# Fitting a nanobody to a mixed surface on a Comamonadaceae lipoprotein

A surface that mixes greasy side chains, lysines and exposed backbone poses an awkward chemical problem. A binder has to cover the hydrocarbon without stripping water from polar groups it cannot satisfy. Here that surface belongs to a predicted Comamonadaceae lipoprotein with a conserved Yx(FWY)xxD motif, and the binder is a nanobody.

Target sequence, possibly one domain of the protein: MKIRLIPTLALSLLALASTFSQADMAVKGSAGLMVNSTGMTVYTFDKDVAGSGKSTCNGPCLTLWPAVMATADAKPQGDLSIVTRDDGGKQWAYKGKPLYLYSADGKPGDKMGDNFKDVWHVIKF

Starting nanobody: QVQLVESGGGLVQAGGSLRLSCAASRRTVTIDAMAWFRQAPGKEREFVAKIIWISGRTTYGDSVKGRFTISRDKGKNTVYLQMDSLKPEDTAVYYCAAVGLADDDIDTNYKMYWGQGTQVTVSS

Structure prediction before any mutation:
Amino acid sequence: MKIRLIPTLALSLLALASTFSQADMAVKGSAGLMVNSTGMTVYTFDKDVAGSGKSTCNGPCLTLWPAVMATADAKPQGDLSIVTRDDGGKQWAYKGKPLYLYSADGKPGDKMGDNFKDVWHVIKF
Amino acid sequence: QVQLVESGGGLVQAGGSLRLSCAASRRTVTIDAMAWFRQAPGKEREFVAKIIWISGRTTYGDSVKGRFTISRDKGKNTVYLQMDSLKPEDTAVYYCAAVGLADDDIDTNYKMYWGQGTQVTVSS
Repeated sequence: MKIRLIPTLALSLLALASTFSQADMAVKGSAGLMVNSTGMTVYTFDKDVAGSGKSTCNGPCLTLWPAVMATADAKPQGDLSIVTRDDGGKQWAYKGKPLYLYSADGKPGDKMGDNFKDVWHVIKF
Repeated sequence: QVQLVESGGGLVQAGGSLRLSCAASRRTVTIDAMAWFRQAPGKEREFVAKIIWISGRTTYGDSVKGRFTISRDKGKNTVYLQMDSLKPEDTAVYYCAAVGLADDDIDTNYKMYWGQGTQVTVSS
């Protein structure tokens, strides 16, 4: 008879389920700011229209403001949704606004992009 | 409206070094980043390195990480690429690029500006 207890022992590895804890979220809150999975500050861009499904920072803009990319299997969660970029990549959005990093930020806690040209903003909560 | 002029290309033996320079002039653009790209015959243009102008933060392509160093002199509006431990696979035309906003921009419409390129040839 085939060994069915091995699959049950694999299910007892509930530690694999714990790898999906809040610490594994692609975008999360930290110290009153929204950050990505490595603790880097994320930004919105005022030229983006909330809920439009479009990101307007493309091409050379991405050199300064990289998109916060989602994996192909990522799913919306609460206020987080996914926008498909013009190049087909998936980007996280918060309350319908696409999210970006800022290339001048070097470490968690940096927010050098806040209010850049008055159109780039951190997210506080 | 920026002019980018590359220099420092040439022929070098494998294992050798070269230093490229790229000067930006005639600027009506606030430069926010400068970068190096390269294109070998029959291949697509490849990212080599970038430097964020205000912070000095650098990023490298995987194929050059640890061998190439990008740097800047803000006073001369010049970016450099120090290329060490050169391999025949590094043979390409190297292009300087700048990313920025026109001084009269109101829409945050970033543009990329390109130099004409400089040839680097690494002999085996």

Plausible as they may look, the structures and binding effects below are all computed, not measured. Numbering runs sequentially along each chain, without an antibody scheme.

At the start, the nanobody's CDR3 lies across the target's helical Pro60–Leu64 stretch and reaches Phe45 and Lys117. CDR1 touches target Leu64, and CDR2 meets the target's Ser103–Gly106 loop. Each trial modifies the best design so far, the incumbent, and substitutions carry forward only if the variant beats it.

## CDR1 and the CDR3 loop

Trial 1 makes A102E+I106T, and computed binding is about unchanged. Neither CDR3 position holds a steady target contact before or after, which probably explains the indifference. Binder Ile52 slips off target Leu64 at no evident cost, and the starting design stays.

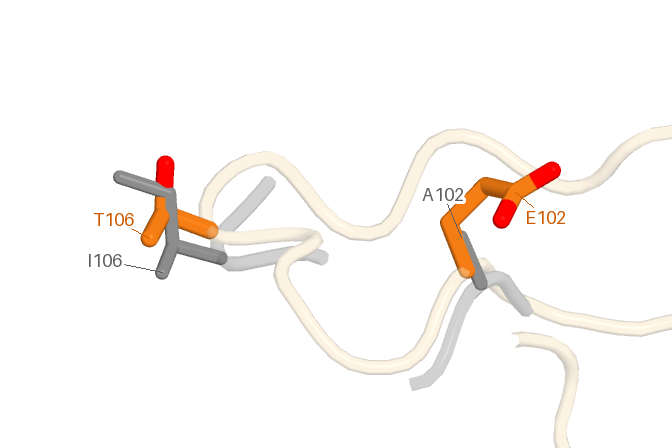
A102E+I106T, with no target residue near enough to draw; close-ups show old side chains in gray, new ones in orange and target residues in blue. Each close-up shows one of several predicted models, with close polar atoms joined by dashes; the text follows the consensus of the predictions, so the two can differ.

With D32E in trial 2, computed binding goes up. Both acids rest against target Leu64, but glutamate carries its charge one methylene farther out, which may ease the fit beside a hydrophobic residue. CDR3 shifts too: Leu101 and Thr108 gain target Phe116, Asp107 gains target Lys47, and Thr108 leaves target Phe45. This variant becomes the incumbent.

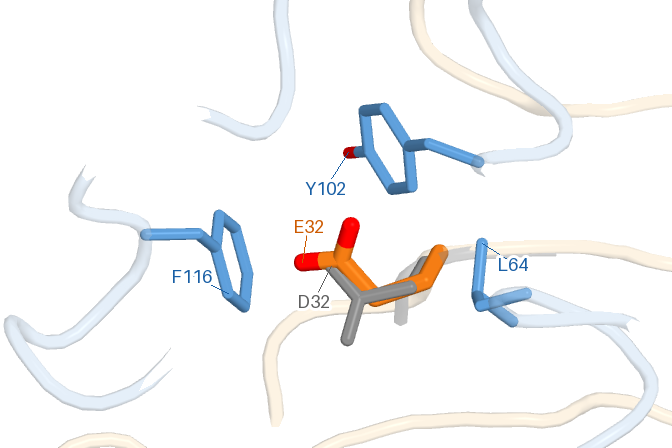
D32E beside target Leu64, Tyr102 and Phe116.

Trial 3, E32V, sends computed binding sharply down. Valine still touches target Leu64, though binder Val99 no longer does. A greasy neighbor is evidently not enough: the short, branched side chain may lack the reach or charge this position favors.

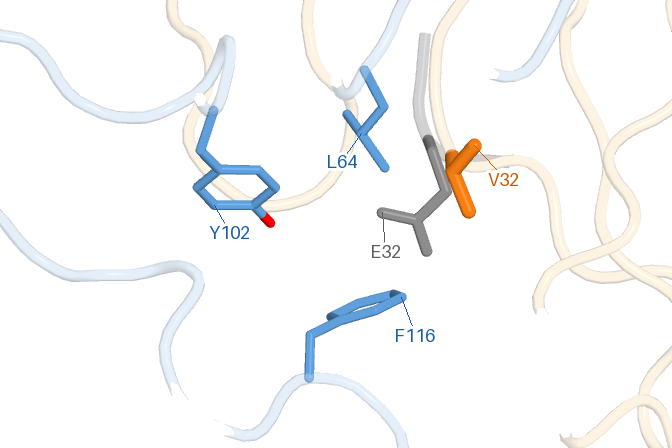
E32V with target Leu64, Tyr102 and Phe116.

In trial 4, S55G+T108F is superior by the score and takes over. Binder Thr108 lay against target Phe116, Lys117 and Trp120, hydrogen-bonding to the last. Phenylalanine instead spans Phe45, Lys47, Lys117 and Val119, where hydrophobic groups and lysine stems should suit a ring. Gly55 gives up serine's contact with target Ala104, while binder Glu32 and Ile54 gain Phe116. The ring is an appealing explanation, but neither substitution is tested alone.

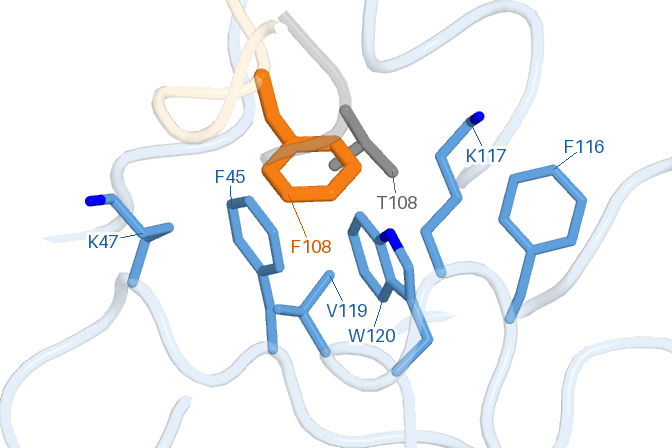
T108F among target Phe45, Lys47, Phe116, Lys117, Val119 and Trp120.

## Around the target's Leu64 and Phe116

Computed binding goes down in trial 5, with E32A+I54D. Binder Ala32 keeps target Leu64 but cannot reach Phe116. Asp54 also loses that ring and only grazes target Ala104. Uncovering the aromatic surface at both positions is a plausible cost.

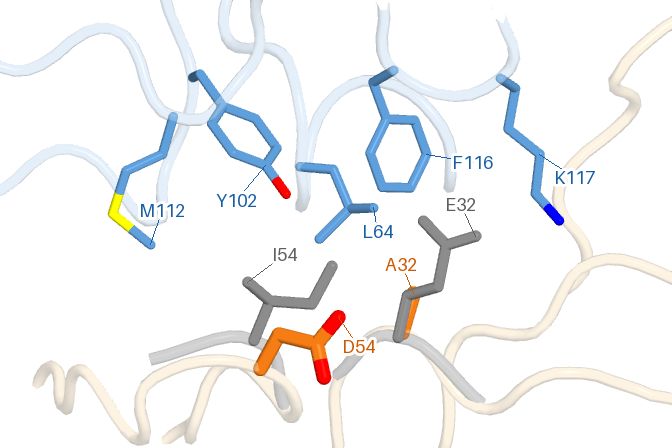
E32A+I54D near target Leu64, Tyr102, Met112, Phe116 and Lys117.

Trial 6 combines E32V+V99I+K111Y and is far inferior by the score. Binder positions 32 and 54 lose target Phe116, Ile99 keeps Pro60 and Thr63 but drops Leu64, and position 111 remains marginal to Pro60. Binder Asp107 loses its salt bridge to target Lys47, and new hydrogen bonds to that lysine do not appear to compensate. E32V, already costly alone, is the leading suspect.

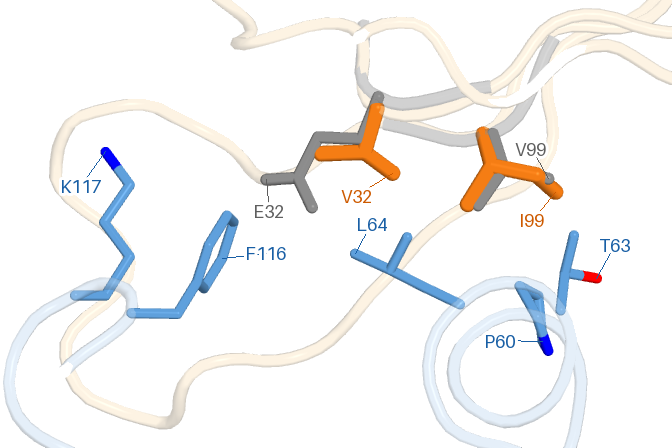
V99I and E32V with target Pro60, Thr63, Leu64, Phe116 and Lys117.

T28G+I54S+V99I, trial 7, lowers computed binding. Binder position 28 has no steady contact either way, and Ile99 retains valine's partners this time. Ser54 and Glu32 both come off target Phe116, and Ile52 leaves Leu64. That lost packing may outweigh a hydrogen bond gained between binder Lys50 and the backbone of target Thr63.

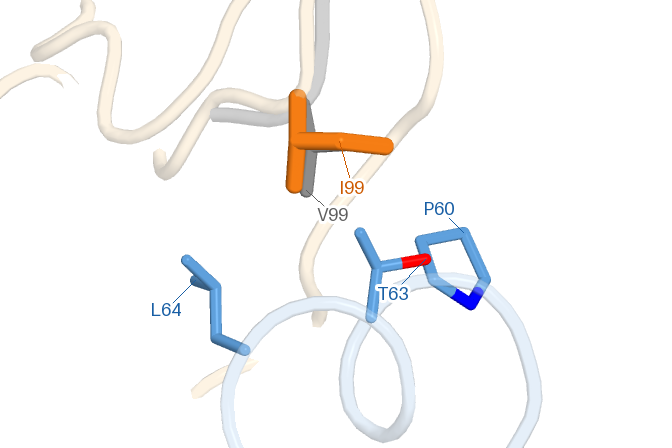
V99I against target Pro60, Thr63 and Leu64.

## CDR2 and the target's Tyr102–Gly106 loop

For I52L+R57K in trial 8, computed binding falls. Binder Leu52 keeps target Ser103 and Ala104 but misses Leu64, suggesting that branching matters. Arg57 lay along target Ala104 and Gly106 while hydrogen-bonding to the Asp105 backbone. Lysine bonds to the backbones of both Ser103 and Asp105, yet loses that packing. Target Phe116 also loses binder Glu32 and Ile54.

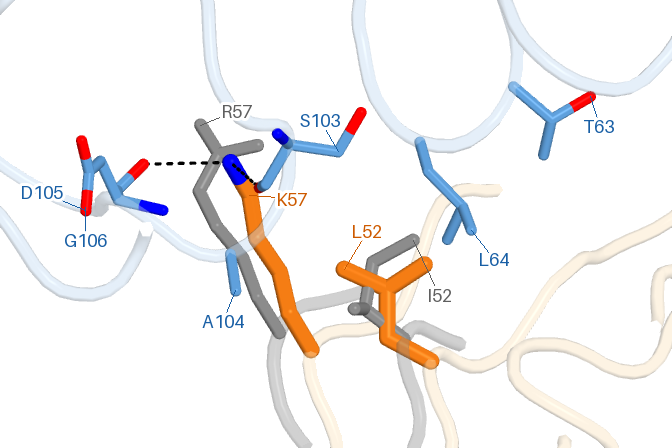
I52L+R57K with target Thr63, Leu64 and Ser103–Gly106.

Trial 9 introduces A33D+K50R+R57N, and computed binding drops steeply. Binder Arg50 sits more firmly on target Thr63 than lysine did, but the short Asn57 keeps only Ala104, losing Gly106 and the backbone hydrogen bond. Asp33, like alanine, hardly reaches target Thr63 and Leu64, though an unpaired charge there could be costly.

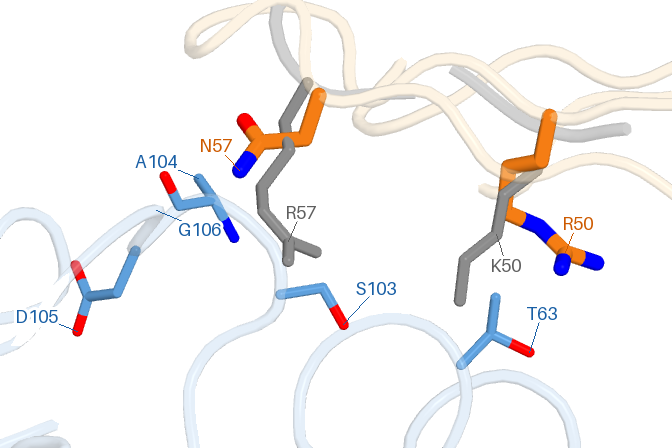
R57N and K50R beside target Thr63 and Ser103–Gly106.

I52R+V99L+F108Y is far inferior by the score in trial 10. The variant has no reliable predicted pose, so its contacts cannot explain the result. All three original residues made nonpolar contacts, and putting a long, charged arginine between target Leu64 and Ala104 may be especially disruptive.

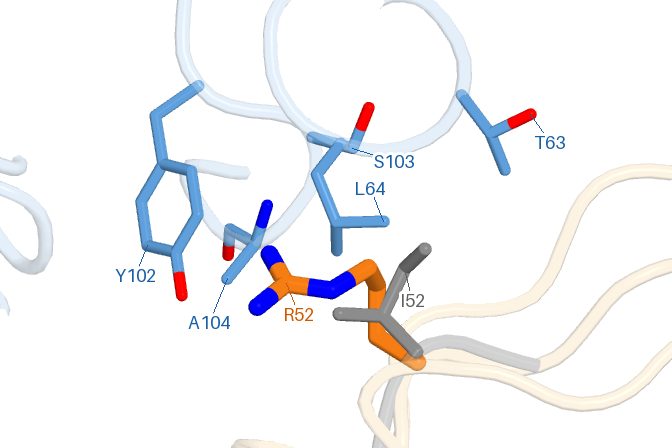
I52R, laid onto the earlier design's pose, with target Thr63, Leu64 and Tyr102–Ala104.

Trial 11, R57T+V99N+M112F, takes computed binding a long way down. Again the complex cannot be placed with confidence. The substitutions shorten the binder's link to the target loop, put an amide on target Pro60, Thr63 and Leu64, and swap flexible methionine for a rigid ring at Pro60. Any of these could contribute.

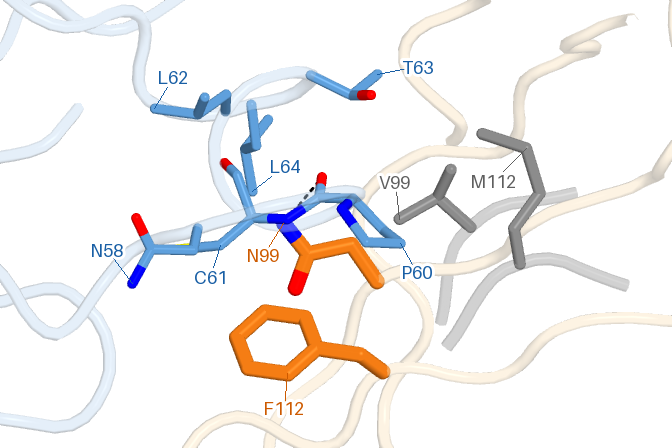
V99N and M112F near target Asn58 and Pro60–Leu64.

Trial 12 brings W53L+I54N+I106T, and computed binding goes up. Binder position 54 trades packing on target Phe116 for a hydrogen bond to Tyr102, which the earlier aspartate and serine did not make. Binder Lys50 also bonds to the target's Thr63 backbone. Position 53 has no steady contact, and 106 only skims target Lys47. The amide may be responsible, although it is not isolated, and all three substitutions enter the incumbent.

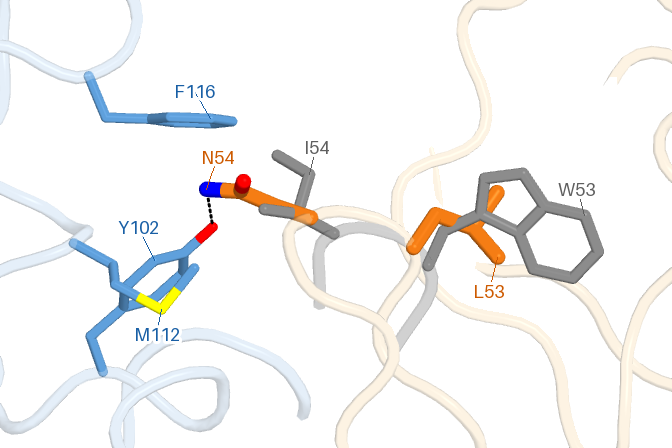
I54N and W53L with target Tyr102, Met112 and Phe116.

## The target's lysines and helical patch

R57Y+L101R+D107Y, in trial 13, is much inferior by the score. Binder Tyr57 covers the target loop but lacks arginine's hydrogen bond, now to the Ser103 backbone. Arg101 puts a positive charge near target Lys117, where leucine had packed, and Tyr107 forfeits the salt bridge to Lys47. Both changes should sit poorly with this positively charged edge.

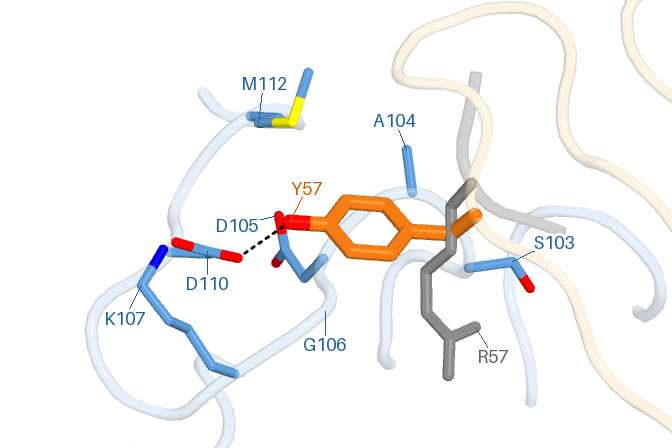
R57Y beside target Ser103–Lys107, Asp110 and Met112.

Computed binding falls heavily with I52L+L101N in trial 14. Binder Leu52 again misses target Leu64, and Arg57 loses its bond to the Ser103 backbone. Asn101 hydrogen-bonds to target Lys117 in place of leucine's packing, perhaps a poor trade when water can already satisfy that lysine.

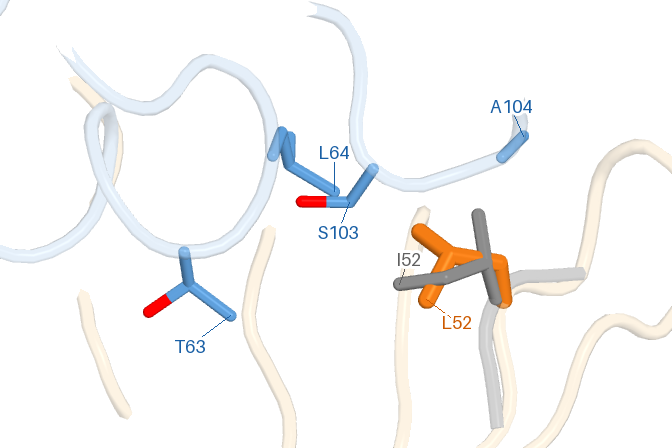
I52L with target Thr63, Leu64, Ser103 and Ala104.

Trial 15 makes E32Q+A33H+K111V, and computed binding goes far down. In the incumbent, Glu32 forms a salt bridge with target Lys117. Glutamine preserves the packing on Leu64 and Phe116 but loses that pairing, hinting that charge matters as well as length. Binder His33 gains a hydrogen bond to target Thr63 but may crowd Val99, which loses that residue. Position 111 stays peripheral.

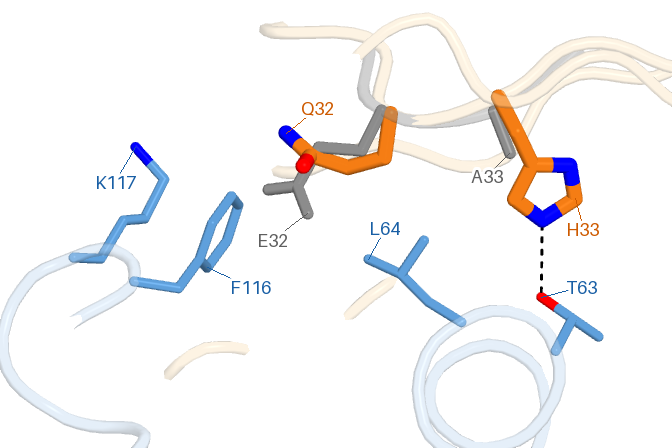
E32Q+A33H with target Thr63, Leu64, Phe116 and Lys117.

In trial 16, N54Q+Y110W is inferior by the score. Binder Gln54 keeps the hydrogen bond to target Tyr102 and adds packing on it and on target Met112. Trp110 retains tyrosine's contacts with target Pro60, Cys61 and Leu64 and adds Phe116. These gains do not explain the decline.

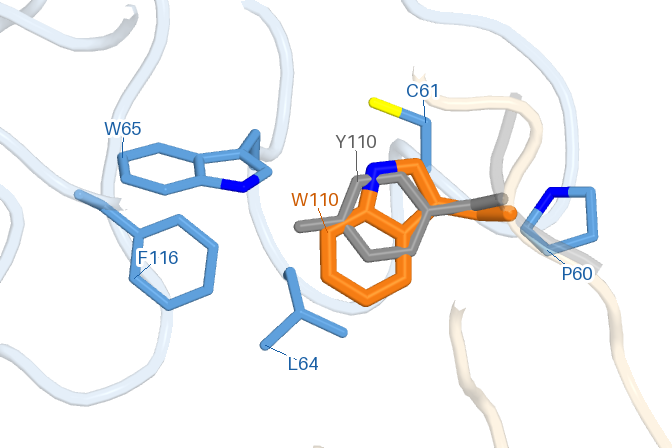
Y110W against target Pro60, Cys61, Leu64, Trp65 and Phe116.

## What this target wants

The best design comes from trial 12 and carries D32E+W53L+I54N+S55G+I106T+T108F. Its predicted binding is far superior to the starting nanobody's, and its interface is modelled with confidence.

Final nanobody: QVQLVESGGGLVQAGGSLRLSCAASRRTVTIEAMAWFRQAPGKEREFVAKIILNGGRTTYGDSVKGRFTISRDKGKNTVYLQMDSLKPEDTAVYYCAAVGLADDDTDFNYKMYWGQGTQVTVSS

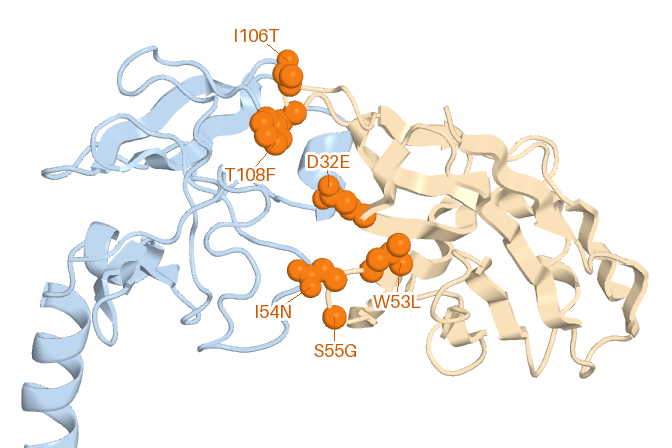
The final complex, with the target pale blue, the binder pale orange and side chains that differ from the start as orange spheres.

The predictions favor a hydrophobic center bordered by well-placed polar partners. The firmest evidence, from single substitutions, is for glutamate at binder position 32, long enough to lie on target Leu64 and Phe116 and charged to pair with Lys117.

The other preferences rest on combined substitutions. Binder Val99, Tyr110 and Met112 cover the target's Pro60 patch, and Ile52 bridges Leu64 and Ala104. Aromatic Phe108 sits among target Phe45, Val119 and the two lysines, with nonpolar Leu101 against Lys117 and acidic Asp107 paired with Lys47. In CDR2, Asn54 bonds to target Tyr102, while the long, basic Lys50 and Arg57 reach the target's backbone.

The predictions argue against a short or neutral residue at binder position 32, positive charge beside target Lys117, and replacing Ile52, Arg57 or Val99, even with close relatives. They also caution against adding bulk just to gain contacts, since a variant that touches more of this target can still be predicted to bind less well.